The chemical problem at this site is how to cover a hydrophobic patch while accommodating the acidic side chains and exposed backbone around it. The target is a nuclear transport factor 2 family protein from Tistrella, and the starting binder has three helices. Every structure and outcome here is a computed prediction, untested by experiment.

Target sequence: MSAHPPRLISPAPVIRHWITAVNTGNSEALRACFATDAIVTDGSRTIRGLPSIGAWAAHEIFAPRLSMHPIMGREHDDGSDQLVDMLVDGDIDRTGLPDPLIMTLRFTITGALIARLVITLSQRQ

Starting binder: NNYKIIKKLYIKSLKLLKKVKKLKDEKLLKKAEKQAEAAKKVWKKILDKGYSESDSYVGFLMNAAIQYLEQQFEEIKKEFEELKKKQ

Folding the sequences together gives this model.
Amino acid sequence: MSAHPPRLISPAPVIRHWITAVNTGNSEALRACFATDAIVTDGSRTIRGLPSIGAWAAHEIFAPRLSMHPIMGREHDDGSDQLVDMLVDGDIDRTGLPDPLIMTLRFTITGALIARLVITLSQRQ
Amino acid sequence: NNYKIIKKLYIKSLKLLKKVKKLKDEKLLKKAEKQAEAAKKVWKKILDKGYSESDSYVGFLMNAAIQYLEQQFEEIKKEFEELKKKQ
């Protein structure tokens, strides 16, 4: 990989709020970032709507005390979505996972809210 | 415990892939693929059931583990295809 190109973006305010909500354990703030009919896609799973997204976050983000820290210079926009590579840590069993654990979070923003979030393992570990 | 079962299958697949890379053995690659498909099948069954407090897993992380396994398979398959072109 070459040096980071000058087309870096500043993440939308809602994305910054989402990251803060994760890192401070704030479930209400996290839910407030999503549109009413938002979708979270995690592998083959699709989690639709605020009640299901809230339950997903409680179980998979807050219970294991996940933290997520954007990797500087790996934020970009592909025309439709904003992509952020995150260092992920927490009270988790990392056996057999890459170290560091880097996930790519793809955000679709509509009306200043997250309409869709796709979580994948970063191709650049 | 479903998490332990999946973790065992996934780790076994990674170990087989390491052997495939070392030995350049296409028969062993097929065995590793069968092992990985078994792990993915078990994981899909757990996802279809939903959350259970008795399972000490984070679905997000198990999806990451499966994706890592898939990335490792893609790398070795590319290596074999390149080796075949050079012959």

The binder's third helix lies across the target's L66, V88, I92, M103, I119 and L121, with D42 and E60 alongside. Its first helix follows the target loop from D93 to G96. Each mutant is made from the running best and compared with it.

L14→I + F60→H changes two binder helices. L14 rests on the target's G96, while F60, early in helix 3, contacts the target's E60, L66, V88, M103 and I119. The variant shows far poorer predicted binding. I14 only grazes G96, the histidine touches just D42 and E60, and the binder's N63 loses its side-chain hydrogen bond to D42. A polar ring abandoning the hydrophobic patch is the likelier cause, though the swaps come together.

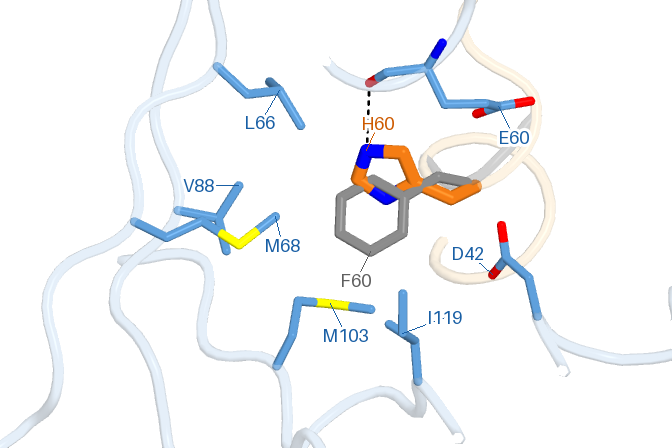
F60→H beside the target's D42, E60, L66, V88, M103 and I119, with the old side chain gray, the new one orange and target residues blue. Only one of the repeated predictions is pictured each time, with dashes for its possible hydrogen bonds; the discussion ignores those that don't recur across predictions.

Y10→F removes the hydroxyl from a helix 1 tyrosine that lies against the target's G96 and hydrogen-bonds to its backbone. There is reason to expect binding that is neither stronger nor weaker. F10 has no stable contact and the binder's K7 loses its salt bridge, while its S56 and Y57 pick up the target's H59. The tyrosine's bond seems dispensable, or else compensated.

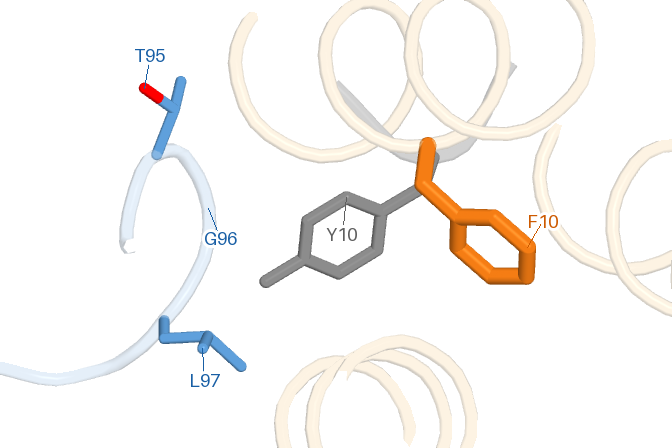
Y10→F near the target's T95, G96 and L97.

Y10→E + L14→G replaces both binder side chains that cover the target's G96. The pair is predicted to be neutral for binding. E10 merely brushes T95 and G96, and G14 makes no lasting contact. This stretch of helix 1 apparently contributes little, which strengthens the suspicion that histidine caused the earlier loss.

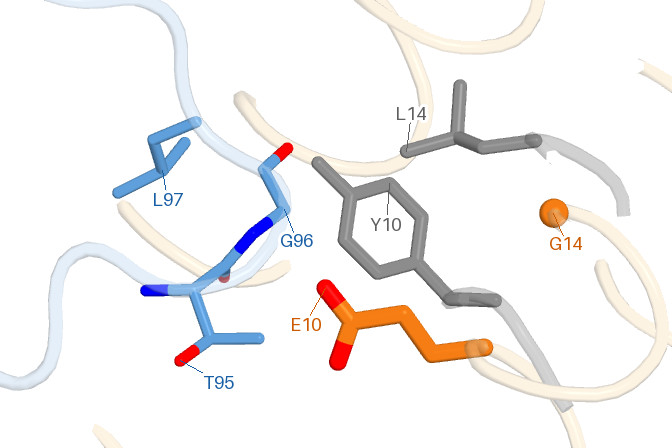
Y10→E + L14→G opposite the target's T95, G96 and L97.

L47→Y enlarges a helix 2 residue that leans on the target's R45. The variant shows essentially unchanged binding in the model. The tyrosine keeps R45, reaches S44 and hydrogen-bonds to the backbone of T46, but the binder's G59 loses its bond to the target's E60. The gains may simply offset the loss.

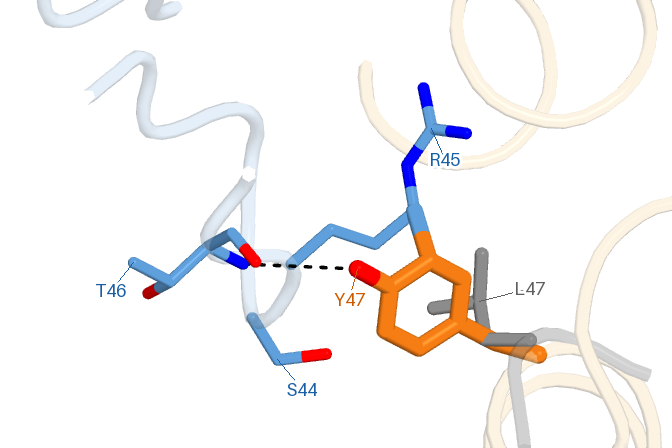
L47→Y with the target's S44, R45 and T46.

K7→R alters the helix 1 lysine that pairs with the target's D93 and also touches T95, bonding to its backbone. Binding is expected to be about as strong as before. Arginine preserves the salt bridge and gives up T95, so either cation seems to suit this acidic loop.

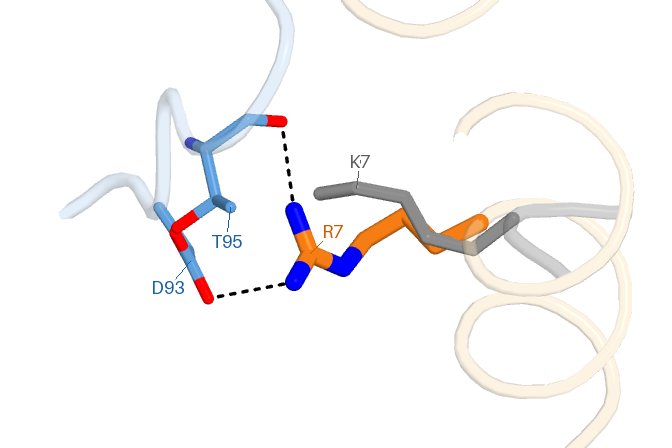
K7→R beside the target's D93 and T95.

G59→Y adds a ring at the start of helix 3, where the glycine backbone hydrogen-bonds to the target's E60. The swap is neutral for predicted binding. That bond survives and small contacts appear elsewhere, but the ring finds no partner of its own, which probably explains its indifference.

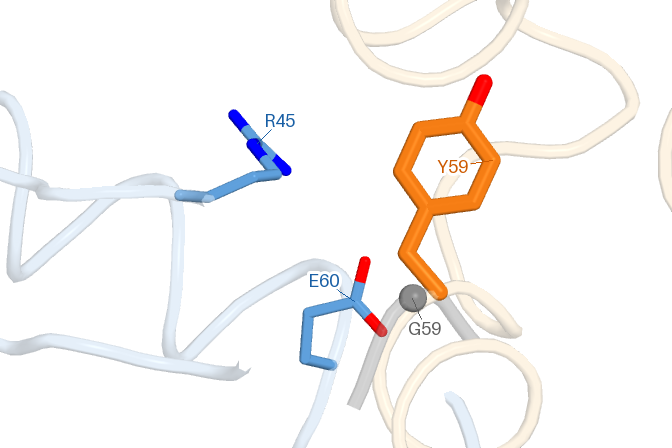
G59→Y near the target's R45 and E60.

V58→K + F60→E puts charges in place of the binder's loop valine, which touches the target's E60 and P64, and the phenylalanine on the hydrophobic patch. This variant shows far poorer predicted binding. The model cannot place it reliably, so there are no new contacts to read. Burying a carboxylate near the target's D42 and E60 should be costly, although the lysine may share the blame.

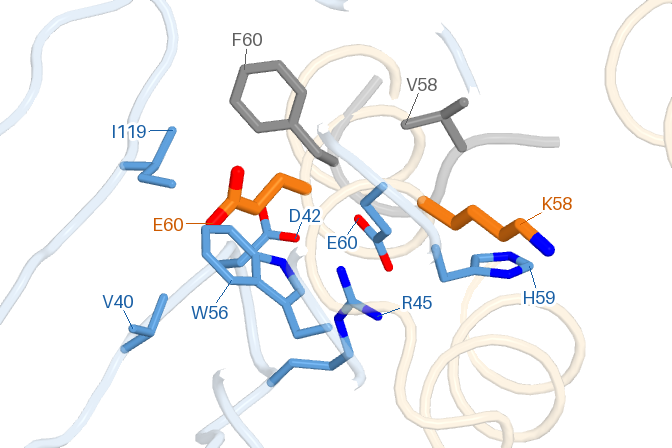
V58→K + F60→E laid onto the earlier design's pose, near the target's D42, W56, H59, E60 and I119.

L47→A + L61→E changes the binder leucine against the target's R45 and the helix 3 leucine against its I92. There is reason to expect much weaker binding. Again no trustworthy pose emerges. A glutamate facing I92, L97 and L101 would shed water with little in return, but I cannot separate that from trimming L47.

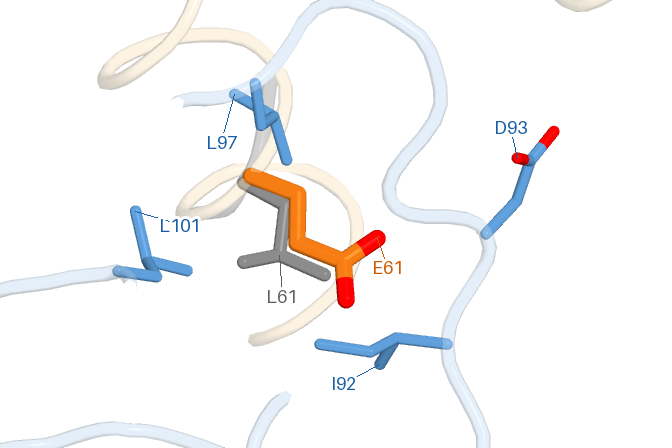
L61→E laid onto the earlier design's pose, among the target's I92, D93, L97 and L101.

I11→L + L61→F exchanges the binder's hydrophobic contacts with the target's T95 and I92, respectively. The combination is computed to be neutral for binding. L11 stays on T95, while F61 spreads across L66, I92, R94, L97 and L101. There seems to be room for a larger nonpolar group, though wider contact brings no evident benefit here.

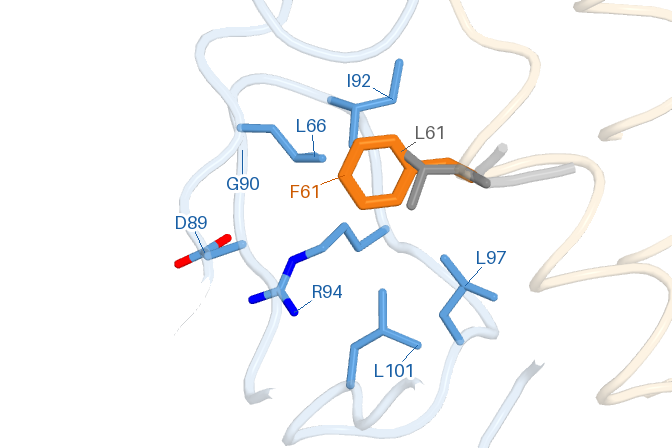
L61→F with the target's L66, I92, R94, L97 and L101.

N63→D + Q71→E turns two helix 3 amides into acids. N63 hydrogen-bonds to both the side chain and backbone of the target's D42, while Q71 skims its L121 to Q123. The variant shows much poorer binding in the prediction. D63 finds G43 and a hydrogen bond to S44, but sits close to the like charge of D42, and E71 remains peripheral. Trading a hydrogen-bond donor for repulsion is the plausible cause, though neither swap is tested alone.

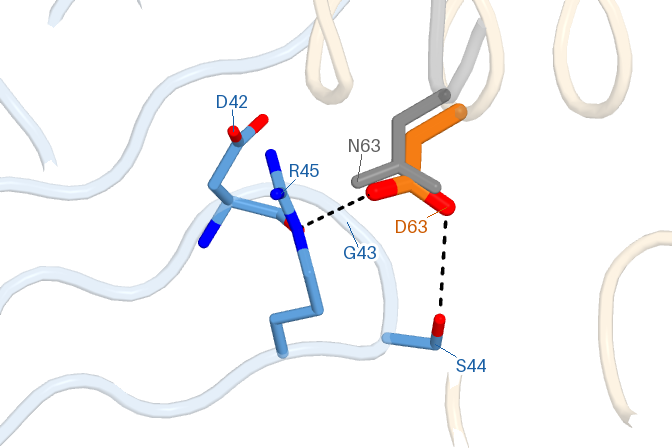
N63→D beside the target's D42, G43, S44 and R45.

I11→V shortens the helix 1 side chain resting on the target's T95. Binding is expected to be neither stronger nor weaker. Valine hardly reaches T95 and G96, suggesting that close packing matters little here.

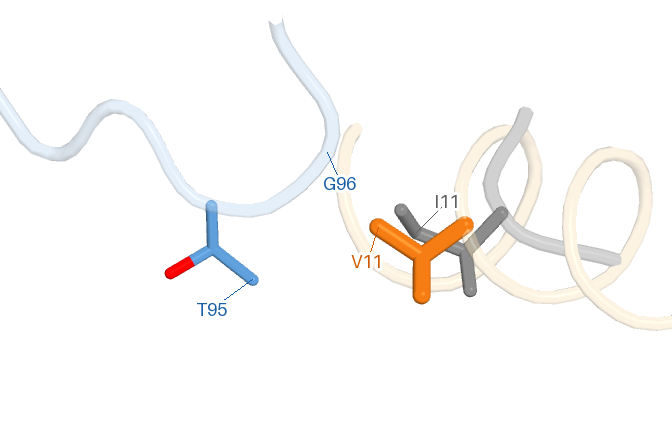
I11→V near the target's T95 and G96.

F60→M puts a flexible thioether where the binder's ring meets the target's L66, V88, M103 and I119. The swap is favorable for predicted binding, and this mutant becomes the running best. Methionine touches D42, E60 and I119 and retains the backbone hydrogen bond to E60, while the binder's L61 gains L97. More contact is not the explanation. Perhaps methionine fits more easily while remaining nonpolar, unlike histidine or glutamate.

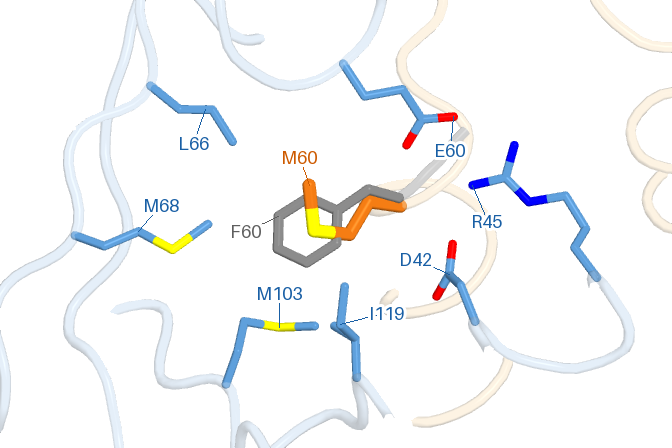
F60→M among the target's D42, E60, L66, M103 and I119.

Y68→S removes the helix 3 ring that lies on the target's P98 and L121. The variant shows far poorer predicted binding. Serine keeps P98 but loses L121, and the binder's K7, L14 and M60 each lose a contact too. This single swap suggests that the ring both covers nonpolar surface and steadies the whole pose.

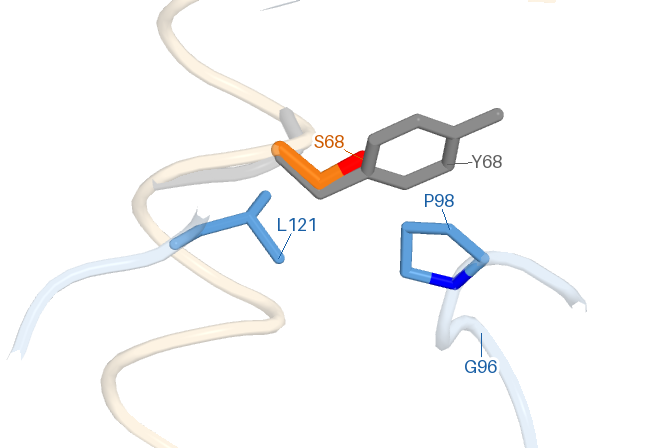
Y68→S with the target's G96, P98 and L121.

Q72→E charges a helix 3 position that has no consistent target contact. There is reason to expect little change in binding. Both E72 and the binder's E75 form salt bridges with the target's R124, but such pairs at a probably wet edge may barely repay their desolvation. The glutamine stays.

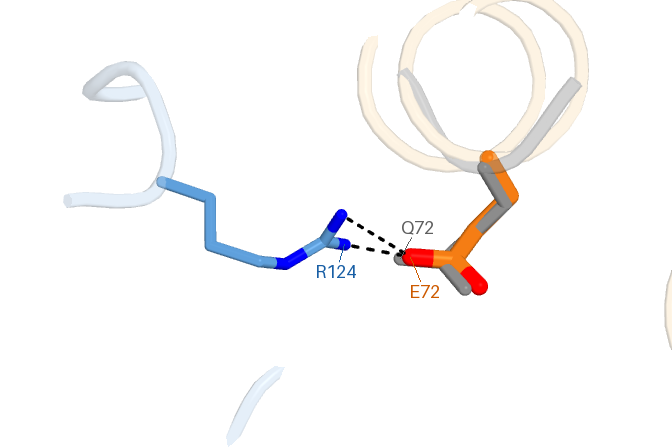
Q72→E beside the target's R124.

L61→M + I66→M changes two helix 3 residues, the first touching the target's I92 and L97, the second making no regular contact. The pair is favorable for binding in the model and joins M60 in the running best. M61 extends to L101, the binder's M60 reaches L66, and its Y3 hydrogen-bonds to D93. M66 still has no target partner. Phenylalanine also reached L101 without benefit, so methionine's flexibility may matter, or M66 may act within the binder; neither swap can claim the credit alone.

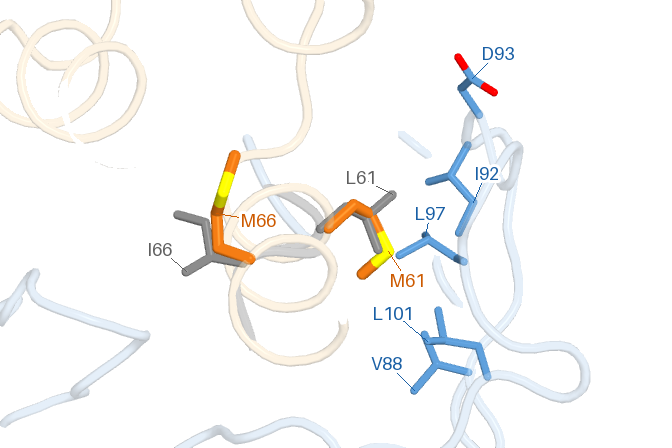
L61→M + I66→M, with the target's V88, I92, D93, L97 and L101.

Q72→E returns on this new background, where the binder's glutamine still lacks a steady partner. The variant shows unchanged predicted binding. This time no salt bridge persists, consistent with the R124 pairing being incidental.

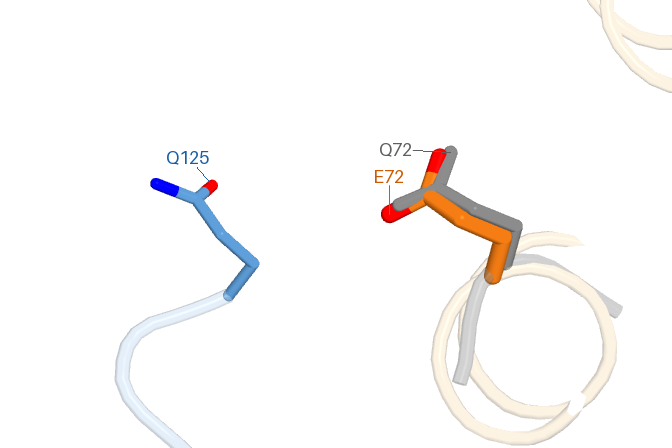
Q72→E near the target's Q125.

G59→P replaces the binder glycine whose backbone bonds to the target's E60. There is reason to expect stronger binding, and the swap is kept. Proline, lacking an amide hydrogen, gives up that bond and presses against E60 instead, while the binder's M60 loses W56 and L66. These contacts do not explain the gain. Proline suits a helix's first turn and may fix the backbone in a way that neither glycine nor tyrosine can.

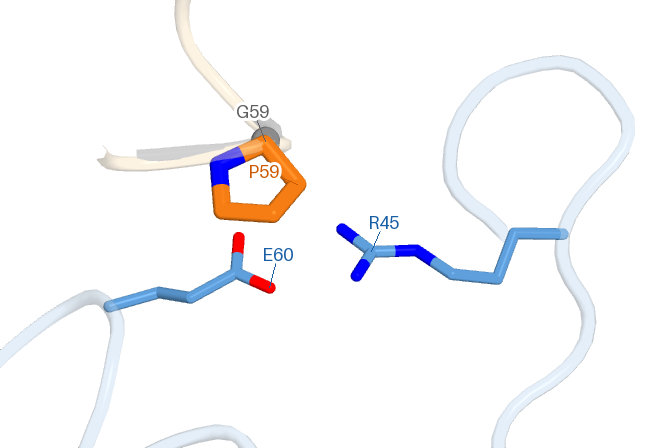
G59→P near the target's R45 and E60.

The best design overall carries G59→P + F60→M + L61→M + I66→M. It is predicted to bind far better than the start, with a confidently modelled interface.

Final binder: NNYKIIKKLYIKSLKLLKKVKKLKDEKLLKKAEKQAEAAKKVWKKILDKGYSESDSYVPMMMNAAMQYLEQQFEEIKKEFEELKKKQ

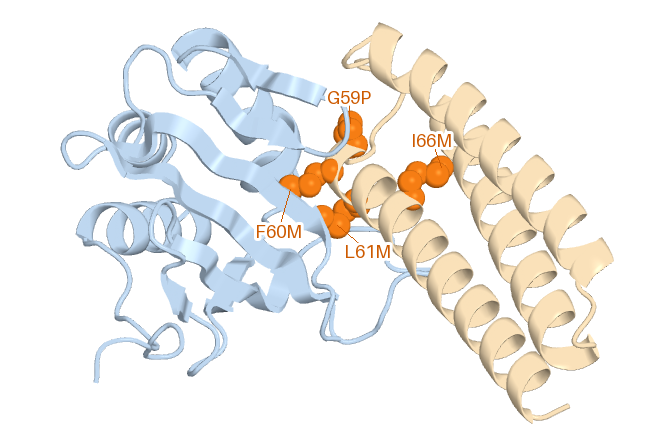
The final complex, with the target pale blue, the binder pale orange and the side chains that differ from the start as orange spheres.

The predictions favor a binder anchored by helix 3. They prefer proline at its position 59, methionine at 60 against the target's I119, and a nonpolar residue at 61 against I92 and L101, with methionine doing best there when accompanied by M66. They also favor keeping a neutral hydrogen-bond donor at binder position 63 for the target's D42, and a large ring at 68 over P98 and L121.

The edges are more forgiving: binder position 7 takes lysine or arginine opposite the target's D93, positions 10, 11 and 14 tolerate reduced contact, and added polar contacts at 47 or 72 bring no predicted gain. Avoid shrinking the binder's Y68 and, on the less direct evidence of paired swaps, avoid polar or charged groups at 60, an acid at 61, and a negative charge at 63 facing the target's D42.